The target was a phasin domain-containing protein from Gammaproteobacteria.

Target sequence: MENQIIDQLTAATSKSYETMKDLGDINTSALRKITDLQFNFITKNVESGIEQANSLNSKKDAKDIFASSAEFVSDYNEKIIDFTSQTVEILNQSRDEATSLFEKAIATKAAPAKKPAKAKAKTAKPAARKAARKAA

Starting minibinder: NKDEIIKSFVEMLRKSNPKVIKKNKEILDGSDLDDDIKKAVVDSIAKLLDELTEILEKVYKKYLP

Modelled complex:
């Protein structure tokens, strides 16, 4: 694979990674898995594109070239859908793990204060609390 | 005609990419991911497809005679 193509492939992967990293909601392990998946996806499509371009050299009819290119795009579409499904799976697993850790942390913190009769009151006070007016 | 072949190929990709992005949004909408994460994934895929389209154009330019 040519160095210019490799450089652009790396740049494309980096741009995608930075977009997802800026959220801060996706952990490093999930980002690493998604980045690896993106690199493999792009690499496979570039390899297929090279094979496609080389195969067109043997075709003399514009209709055959067009049809072959359309088949490539159809296969490309399938690969994109598969890539997205795998990305969603990685993100679902990461979200489930983060949710589990958060629920365990809440359960540990809430266990000493849990009251059987009291519903969990949401006390996400925008700084204000009823238990004690902070003057500090 | 190399230029016409490349132009046609790139046009196919550019017409296809929005349709695939819509399909990807449907897949994400079927998930339990937060809306902000869904949007980031869609935006990331859109950027990837734009870059991949440019890479594939360069591949055709380099490997077609």
């Amino acid at each position: 694979m040519e160095n210019q193509i490799i450089d652009q492939l790396t740049a494309a992967t980096s741009k995608s990674y930075e977009t997802m990293k800026d959220l801060g909601d996706i952990n490093t392990s999930a980002l690493r898995k998604i980045t690896d998946l993106q690199f493999n996806f792009i690499t496979k499509n570039v390899e297929s594109g090279i094979e496609q371009a080389n195969s067109l050299n043997s075709k003399k009819d514009a209709k055959d070239i067009f049809a072959s290119s359309a088949e490539f795009v159809s296969d490309y579409n399938e690969k994109i859908i598969d890539f997205t499904s795998q990305t969603v799976e990685i993100l679902n697993q990461s979200r489930d793990e983060a949710t589990s850790l958060f629920e365990k942390a809440i359960a540990t913190k809430a266990a000493p204060a849990k009251k059987p009769a009291k519903a969990k009151a949401k006390t996400a006070k925008p700084a204000a609390r009823k238990a004690a007016r902070k003057a500090a | 005609n190399k230029d016409e072949i490349i132009k046609s190929f790139v046009e196919m990709l550019r017409k296809s990419n929005p349709k695939v992005i819509k399909k990807n949004k449907e897949i994400l909408d079927g998930s339990d991911l937060d809306d902000d994460i869904k949007k980031a994934v869609v935006d990331s895929i859109a950027k990837l497809l734009d870059e991949l389209t440019e890479i594939l154009e360069k591949v055709y330019k380099k490997y077609l005679p």

All structures and binding outcomes described here were predicted by a model, and none was measured.

Round 1 applied p.Met12Phe + p.Ile37Arg + p.Glu51Ile + p.Ile55Ala to the starting binder, the initial template. Met12, in helix 1, lay against target Phe66, Ser69, Ala70 and Val73. In helix 2, Ile37 grazed target Ile26 and Leu91, Glu51 touched Ala12 and formed a salt bridge with Lys15, and Ile55 rested on Gln8. The variant scored far below the template. Arg37 reached target Leu23, but Phe12 kept only Ala70 and Val73, Ile51 exchanged the salt bridge for contact with Gln8, and Ala55 hardly reached Gln8. These losses probably added up.

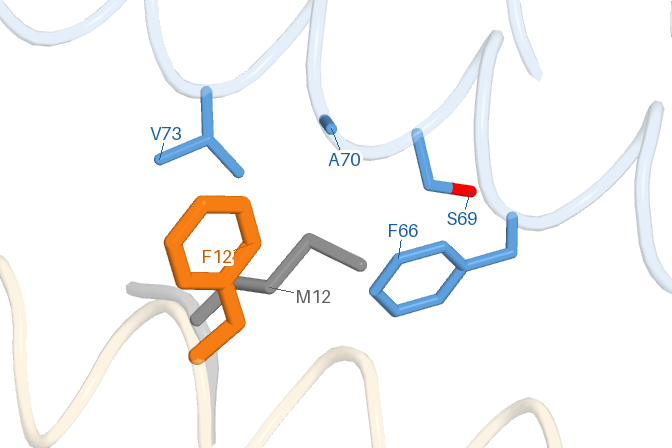
Binder p.Met12Phe beside target Phe66, Ser69, Ala70 and Val73, with the old side chain gray, the new one orange and target residues blue. Each close-up shows one of several predicted models, with close polar atoms joined by dashes; the discussion ignores those that don't recur across predictions.

Round 2 tested p.Ile5Met + p.Leu13Val + p.Tyr60Phe + p.Tyr63Leu. In helix 1, Ile5 touched target Ile65, and Leu13 touched Val73 and Tyr76. In helix 2, Tyr60 hydrogen-bonded to target Gln52 and Ser69, and Tyr63 lay on Ile50. The modelled interface held steady, and the template stayed. Phe60 lost both hydrogen bonds and Val13 lost target Val73, while Met5 added Leu56 and Leu63 added Ala53 and a backbone hydrogen bond to Asn57. Gains may have balanced losses.

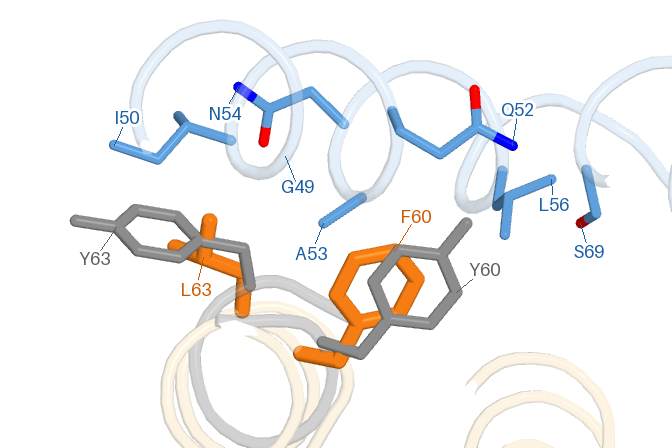
Binder p.Tyr60Phe + p.Tyr63Leu near target Ile50, Gln52, Ala53 and Ser69.

In round 3, p.Val20Ala shortened a helix 1 residue resting on target Asn77 and Ile80. It scored level with the template and was not kept. Ala20 retained only target Ile80, suggesting that its contact with Asn77 mattered little.

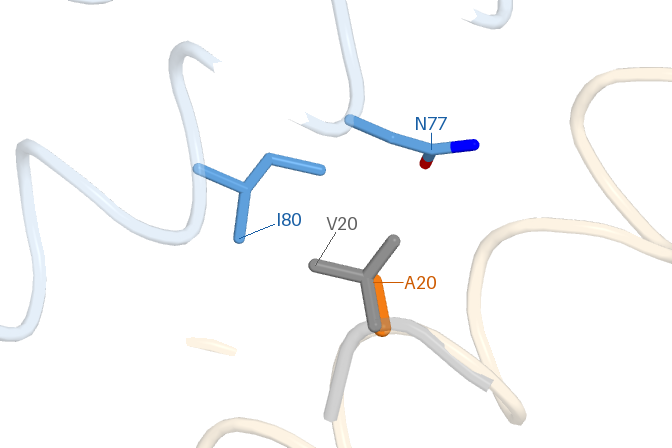
Binder p.Val20Ala with target Asn77 and Ile80.

Round 4 combined p.Phe9Trp + p.Ile55Ala + p.Tyr63Gln + p.Pro65Arg. Phe9, in helix 1, sat against target Phe72 and Val73, Ile55 against Gln8, Tyr63 against Ile50 and the terminal Pro65 against Asn57. The design scored far below the template. The model could not place it reliably, leaving no contacts to interpret. Crowding by tryptophan and lost hydrophobic surface were both possible causes.

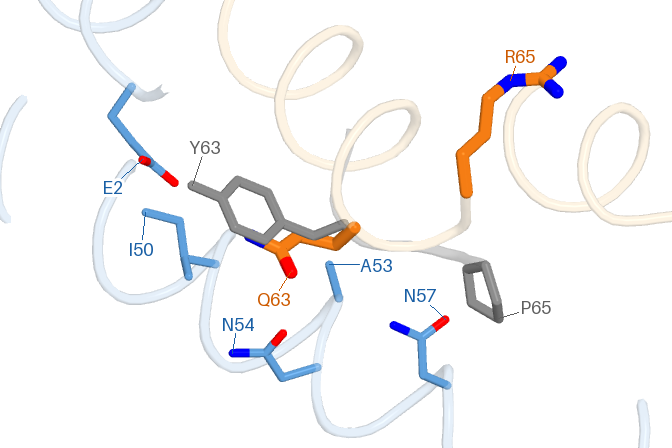
Binder p.Tyr63Gln + p.Pro65Arg near target Ile50, Ala53 and Asn57.

Round 5 made p.Glu51Asp, where the binder's glutamate touched target Ala12 and paired with Lys15. The modelled interface was essentially unchanged, and glutamate stayed. Asp51 preserved both contacts, so a shorter acid apparently served equally well.

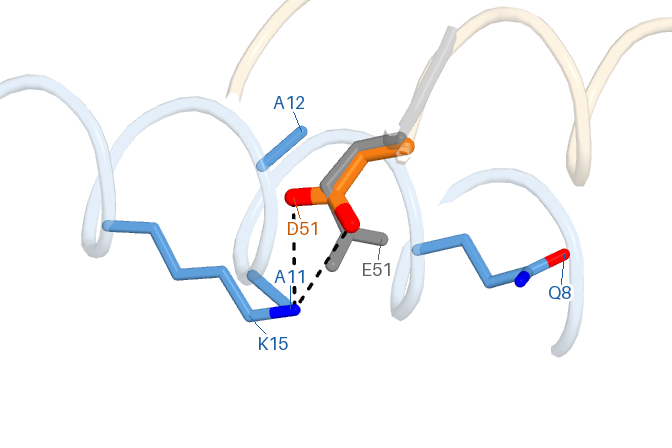
Binder p.Glu51Asp beside target Ala12 and Lys15.

Round 6 introduced p.Leu13Tyr + p.Ile27Gly + p.Val41Trp + p.Leu48Phe. In helix 1, Leu13 contacted target Val73 and Tyr76, and Ile27 contacted Thr84. In helix 2, Val41 met target Thr87, and Leu48 met Gln38, Ile42 and Phe83. This set scored far below the template, with no dependable bound arrangement. Three larger aromatics may have overfilled the interface, and glycine could have destabilized helix 1.

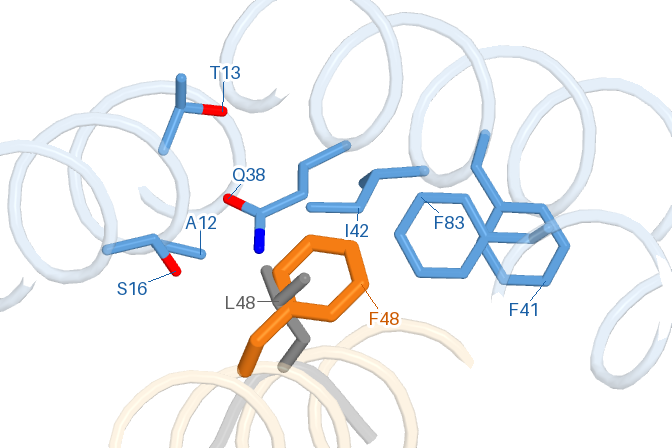
Binder p.Leu48Phe among target Gln38, Phe41, Ile42 and Phe83.

Round 7 tried p.Ile5Arg + p.Val20Tyr + p.Ser31Val + p.Lys58Arg. Ile5 lay on target Ile65 and Val20 on Asn77 and Ile80. Ser31, in the connecting loop, brushed target Val88, and Lys58, in helix 2, hydrogen-bonded to Gln8. The modelled interface deteriorated. Yet those contacts survived, Tyr20 added target Ile81 and Val31 settled onto Val88, so the contacts did not explain the decline. Placing charged Arg5 beside hydrophobic target Ile65 was one possible cost.

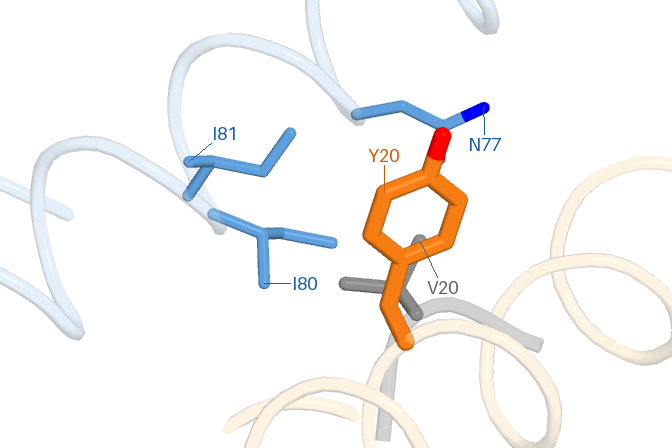
Binder p.Val20Tyr with target Asn77, Ile80 and Ile81.

In round 8, p.Asp34Glu lengthened a loop residue that scarcely reached target Arg95. The result was a tie, leaving the template in place. Glu34 found no stable partner, consistent with a peripheral position.

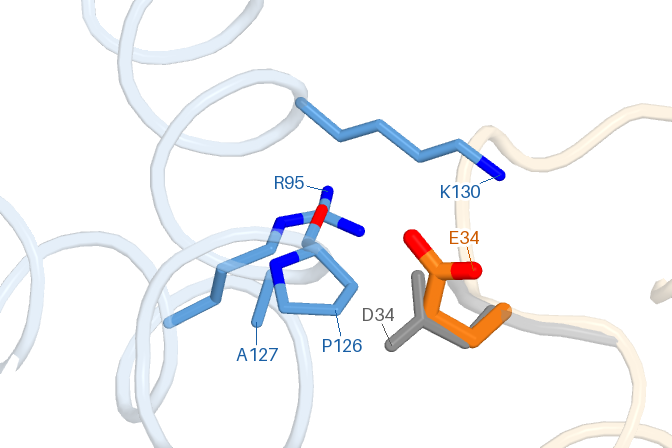
Binder p.Asp34Glu with target Arg95, Pro126 and Lys130.

Round 9 tested p.Asn24Ser in helix 1, where asparagine lay against target Thr84 and hydrogen-bonded to it. The variant scored above the template and replaced it. Ser24 kept both interactions, and binder Ile27 gained contact with target Ile81. The smaller polar side chain probably let the helix sit more snugly without giving up the hydrogen bond.

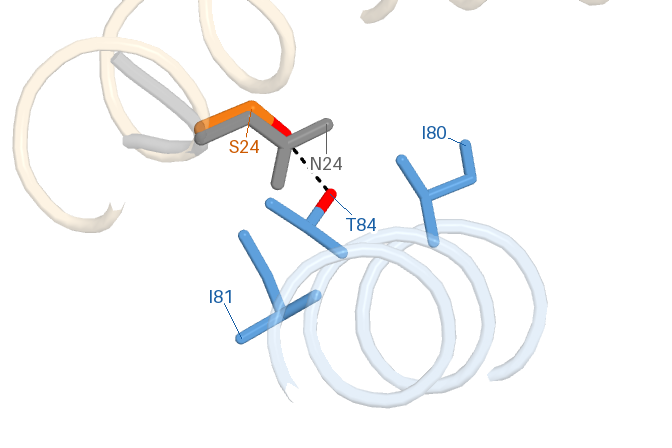
Binder p.Asn24Ser beside target Ile80, Ile81 and Thr84.

Round 10 applied p.Ser24Leu + p.Leu28Trp + p.Leu52Asn + p.Tyr63Val to this template. In helix 1, Ser24 bonded to target Thr84 and Leu28 touched Val88. In helix 2, Leu52 met target Phe41, Asn45 and Tyr76, and Tyr63 met Ile50. The modelled interface deteriorated sharply. Leu24 lost the hydrogen bond, Trp28 added target Leu91, Asn52 touched only Ile42, and Val63 shifted to Ala53, Asn54 and Asn57. Binder Ile27 also lost target Ile81 and Thr84. Added bulk may have displaced helix 1, and an amide probably suited the aromatic surroundings of position 52 poorly.

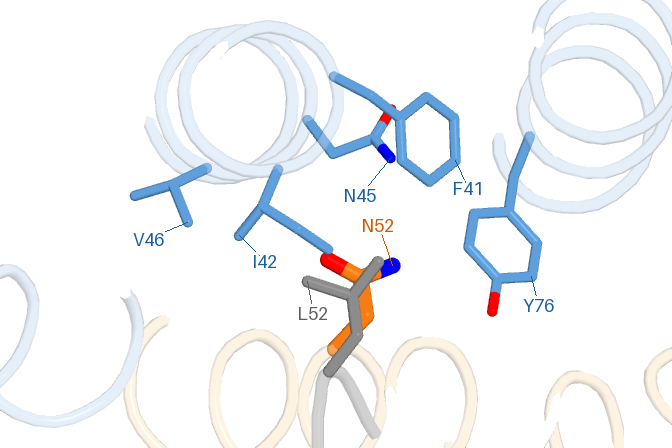
Binder p.Leu52Asn among target Phe41, Ile42, Asn45 and Tyr76.

In round 11, p.Asn17Tyr replaced a helix 1 residue hydrogen-bonded to target Tyr76. It scored on a par with the template and was dropped. Tyr17 made no lasting contact, so the bond was either dispensable or offset elsewhere, perhaps by one gained between binder Tyr60 and target Gln52.

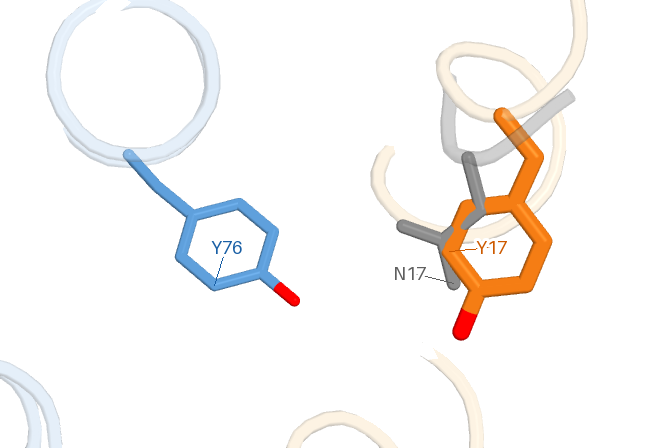
Binder p.Asn17Tyr with target Tyr76.

Round 12 combined p.Ser8Asn + p.Leu52Ala + p.Lys58Glu + p.Pro65Asn. Ser8, in helix 1, grazed target Phe66, and Leu52 lay against Phe41, Asn45 and Tyr76. Lys58 hydrogen-bonded to target Gln8, and Pro65 touched Asn57. The modelled interface improved, and all four mutations entered the template. Asn8 had no steady partner, and Ala52 and Glu58 made only glancing contacts. However, Asn65 added a backbone hydrogen bond to target Asn57, and binder Leu49 reached target Tyr76. Alanine may have allowed closer seating while staying nonpolar, and replacing proline freed a backbone NH, but no single mutation could be credited.

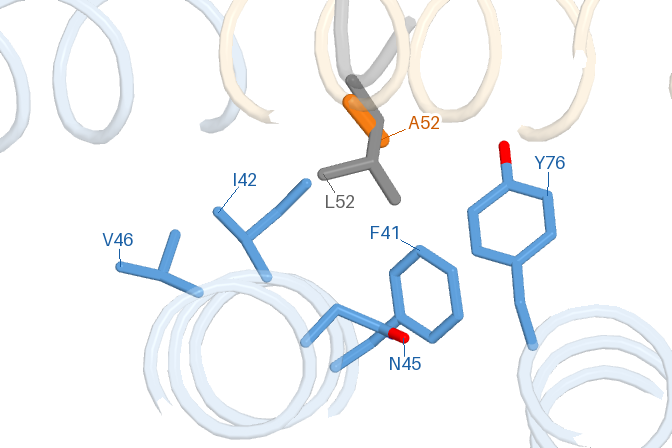
Binder p.Leu52Ala among target Phe41, Ile42, Asn45 and Tyr76.

Round 13 made p.Tyr60Trp, where tyrosine rested on target Gln52, Ala53 and Leu56 and hydrogen-bonded to Ser69. The variant scored about the same, so tyrosine remained. Trp60 kept only target Gln52 and Leu56. As with phenylalanine earlier, an aromatic ring seemed sufficient without the hydroxyl.

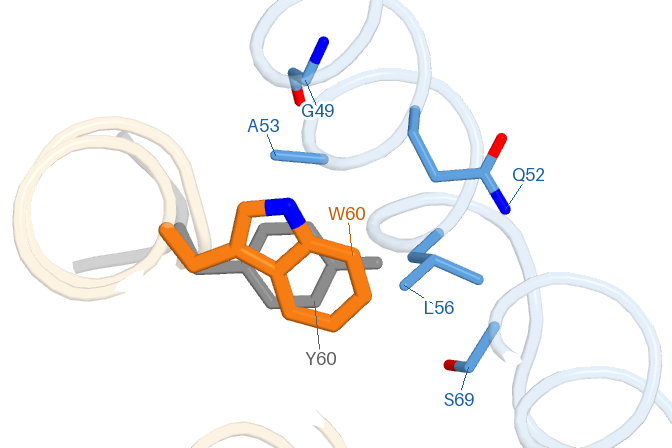
Binder p.Tyr60Trp near target Gln52, Ala53, Leu56 and Ser69.

Round 14 altered helix 2 with p.Asp36Asn + p.Leu48His + p.Ile55Leu + p.Lys62Val. Asp36 sat near the like-charged target Asp25, and Leu48 nestled among target Gln38, Phe41, Ile42 and Phe83. Ile55 touched target Gln8 and Leu9, and Lys62 touched Glu2. The design scored below the template. Asn36 removed the charge repulsion, Leu55 added target Val46, and Val62 moved to Met1 and Ile5 of the target, but His48 lost Gln38 and Phe83. A polar ring in that largely hydrophobic site was a plausible cause, though it was not tested alone.

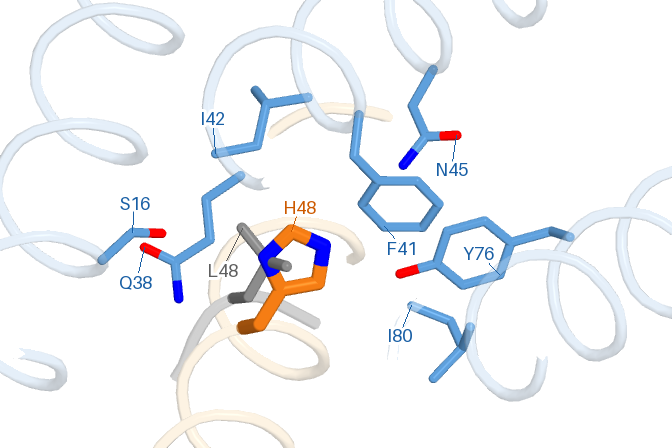
Binder p.Leu48His among target Gln38, Phe41 and Ile42.

In round 15, p.Glu54Phe changed a helix 2 residue with no regular target partner. The modelled interface neither improved nor deteriorated appreciably, and the template stood. Phe54 only skimmed target Gln8, probably too exposed to bury much of its ring.

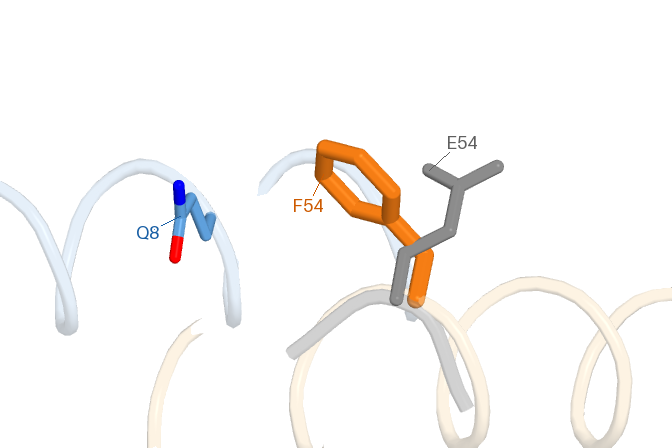
Binder p.Glu54Phe with target Gln8.

Round 16 tested p.Ile37Met, where isoleucine now leaned on target Asp25. It scored level with the template and was not adopted. Met37 reached the hydrophobic target residues Leu23, Ile26 and Leu91. Meanwhile, binder Ser44 lost target Met20 and binder Leu49 lost target Phe41, perhaps cancelling the gain.

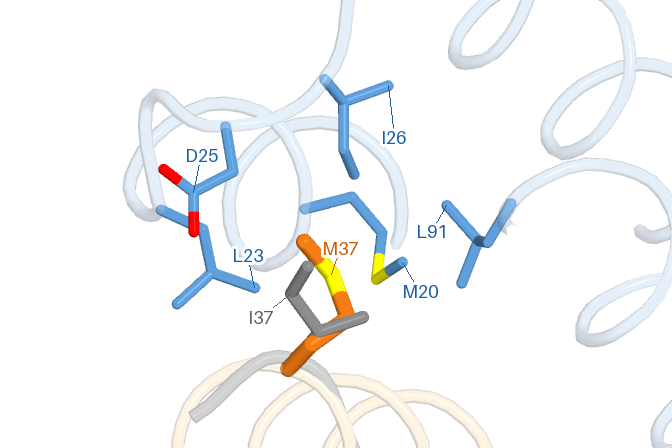
Binder p.Ile37Met near target Leu23, Asp25, Ile26 and Leu91.

In round 17, p.Lys23Asn shortened a helix 1 side chain lying on target Ile81. The variant matched the template, which was retained. Asn23 hardly reached that isoleucine, suggesting that the lysine's contact contributed little.

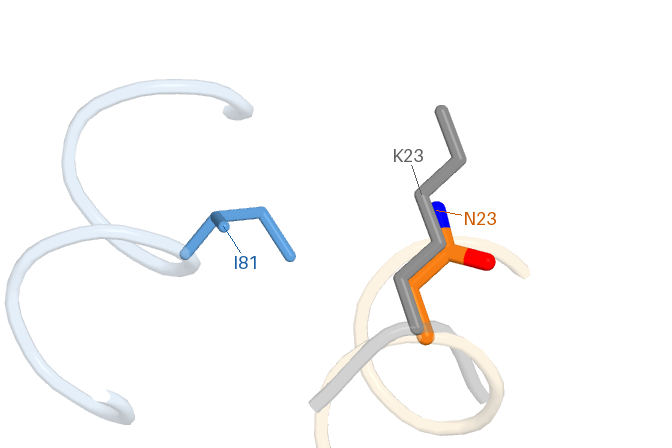
Binder p.Lys23Asn with target Ile81.

Round 18 introduced p.Asp34Ile + p.Asp36Tyr + p.Asp43Ile + p.Leu49Met. Loop residue Asp34 had no steady partner. In helix 2, Asp36 lay near target Asp25, Asp43 brushed Thr19, and Leu49 contacted Phe41, Tyr76 and Ile80. The modelled interface showed no net change, and nothing was carried forward. Neither isoleucine gained a contact, and Tyr36 rested on target Asp25. Met49 kept target Ile80 and made a backbone hydrogen bond with Tyr76, but no longer lay against either aromatic ring. Relief of repulsion may have balanced that loss.

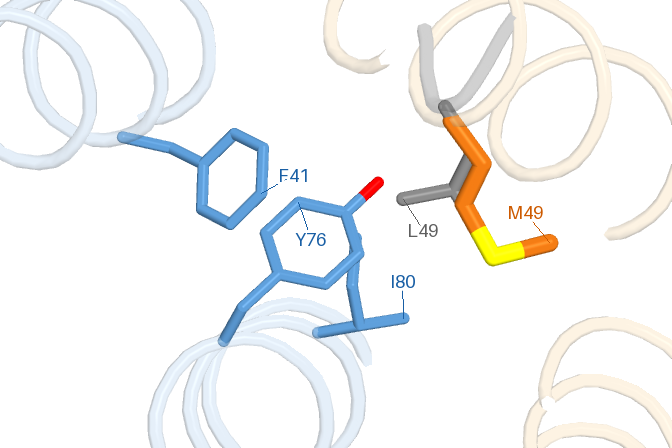
Binder p.Leu49Met among target Phe41, Tyr76 and Ile80.

Round 19 tried p.Asp29Leu + p.Asp32Asn + p.Leu33Lys + p.Ile55Asp. Asp29, in helix 1, had no consistent contact. In the loop, Asp32 formed a salt bridge with target Arg95, and Leu33 covered Val88 and Leu91. Ile55 touched target Gln8 and Leu9. The variant scored below the template. Leu29 remained unengaged, Asn32 lost the salt bridge, and Lys33 hydrogen-bonded to target Asn92 but left Val88 and brought positive charge near Arg95. Asp55 shifted onto hydrophobic target Val46. Poorly placed charges probably contributed at both sites.

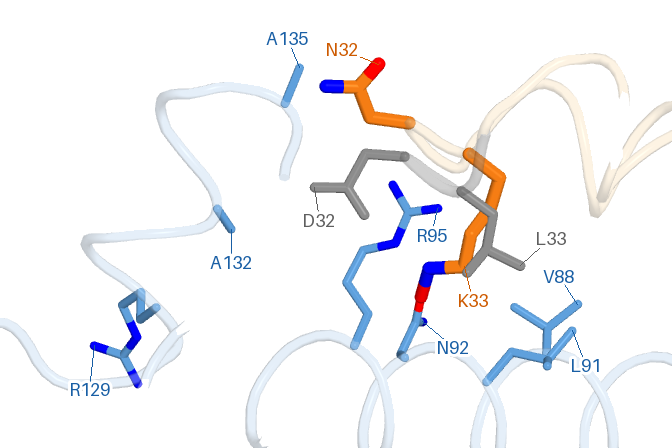
Binder p.Asp32Asn + p.Leu33Lys near target Val88, Leu91, Asn92 and Arg95.

The best design was the round 12 template, carrying p.Ser8Asn + p.Asn24Ser + p.Leu52Ala + p.Lys58Glu + p.Pro65Asn. It scored above the starting binder, and its interface was predicted with confidence.

Final sequence: NKDEIIKNFVEMLRKSNPKVIKKSKEILDGSDLDDDIKKAVVDSIAKLLDEATEILEEVYKKYLN

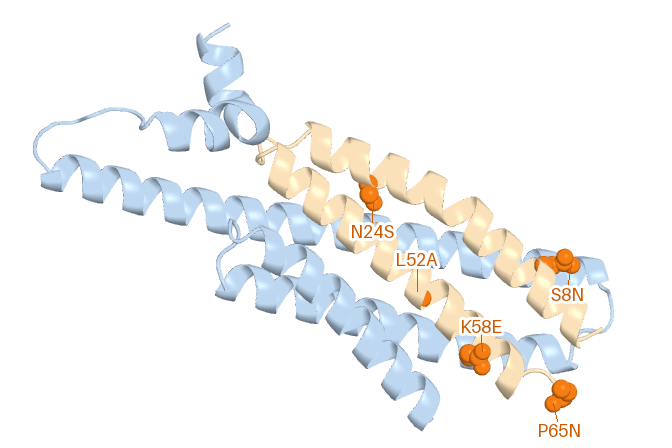
The final complex, with the target pale blue, the binder pale orange and side chains that differ from the start as orange spheres.

Overall, the predictions favored two helices presenting a long hydrophobic face. Binder Phe9, Met12 and Leu13 covered the target from Phe66 to Tyr76, while binder Ile45, Leu48, Leu49 and Leu56 met its aromatic residues Phe41, Phe72, Tyr76 and Phe83. Every variant replacing binder Leu48 or Ile55 scored below its template, although always alongside other mutations.

The one isolated gain came from a small hydrogen-bonding residue, serine, at binder position 24 opposite target Thr84. Ala52 and Asn65 were favored as part of a group. Position 51 accepted either acid opposite target Lys15, and position 60 tolerated other aromatics. Single mutations at positions 17, 23, 34, 37 and 54 made little difference.

The predictions disfavored combinations that put bulkier residues into already occupied sites, placed polar or charged groups against hydrophobic target surface, or removed the salt bridges to target Lys15 and Arg95. Extra hydrophobic side chains at the rim brought no predicted gain in binding.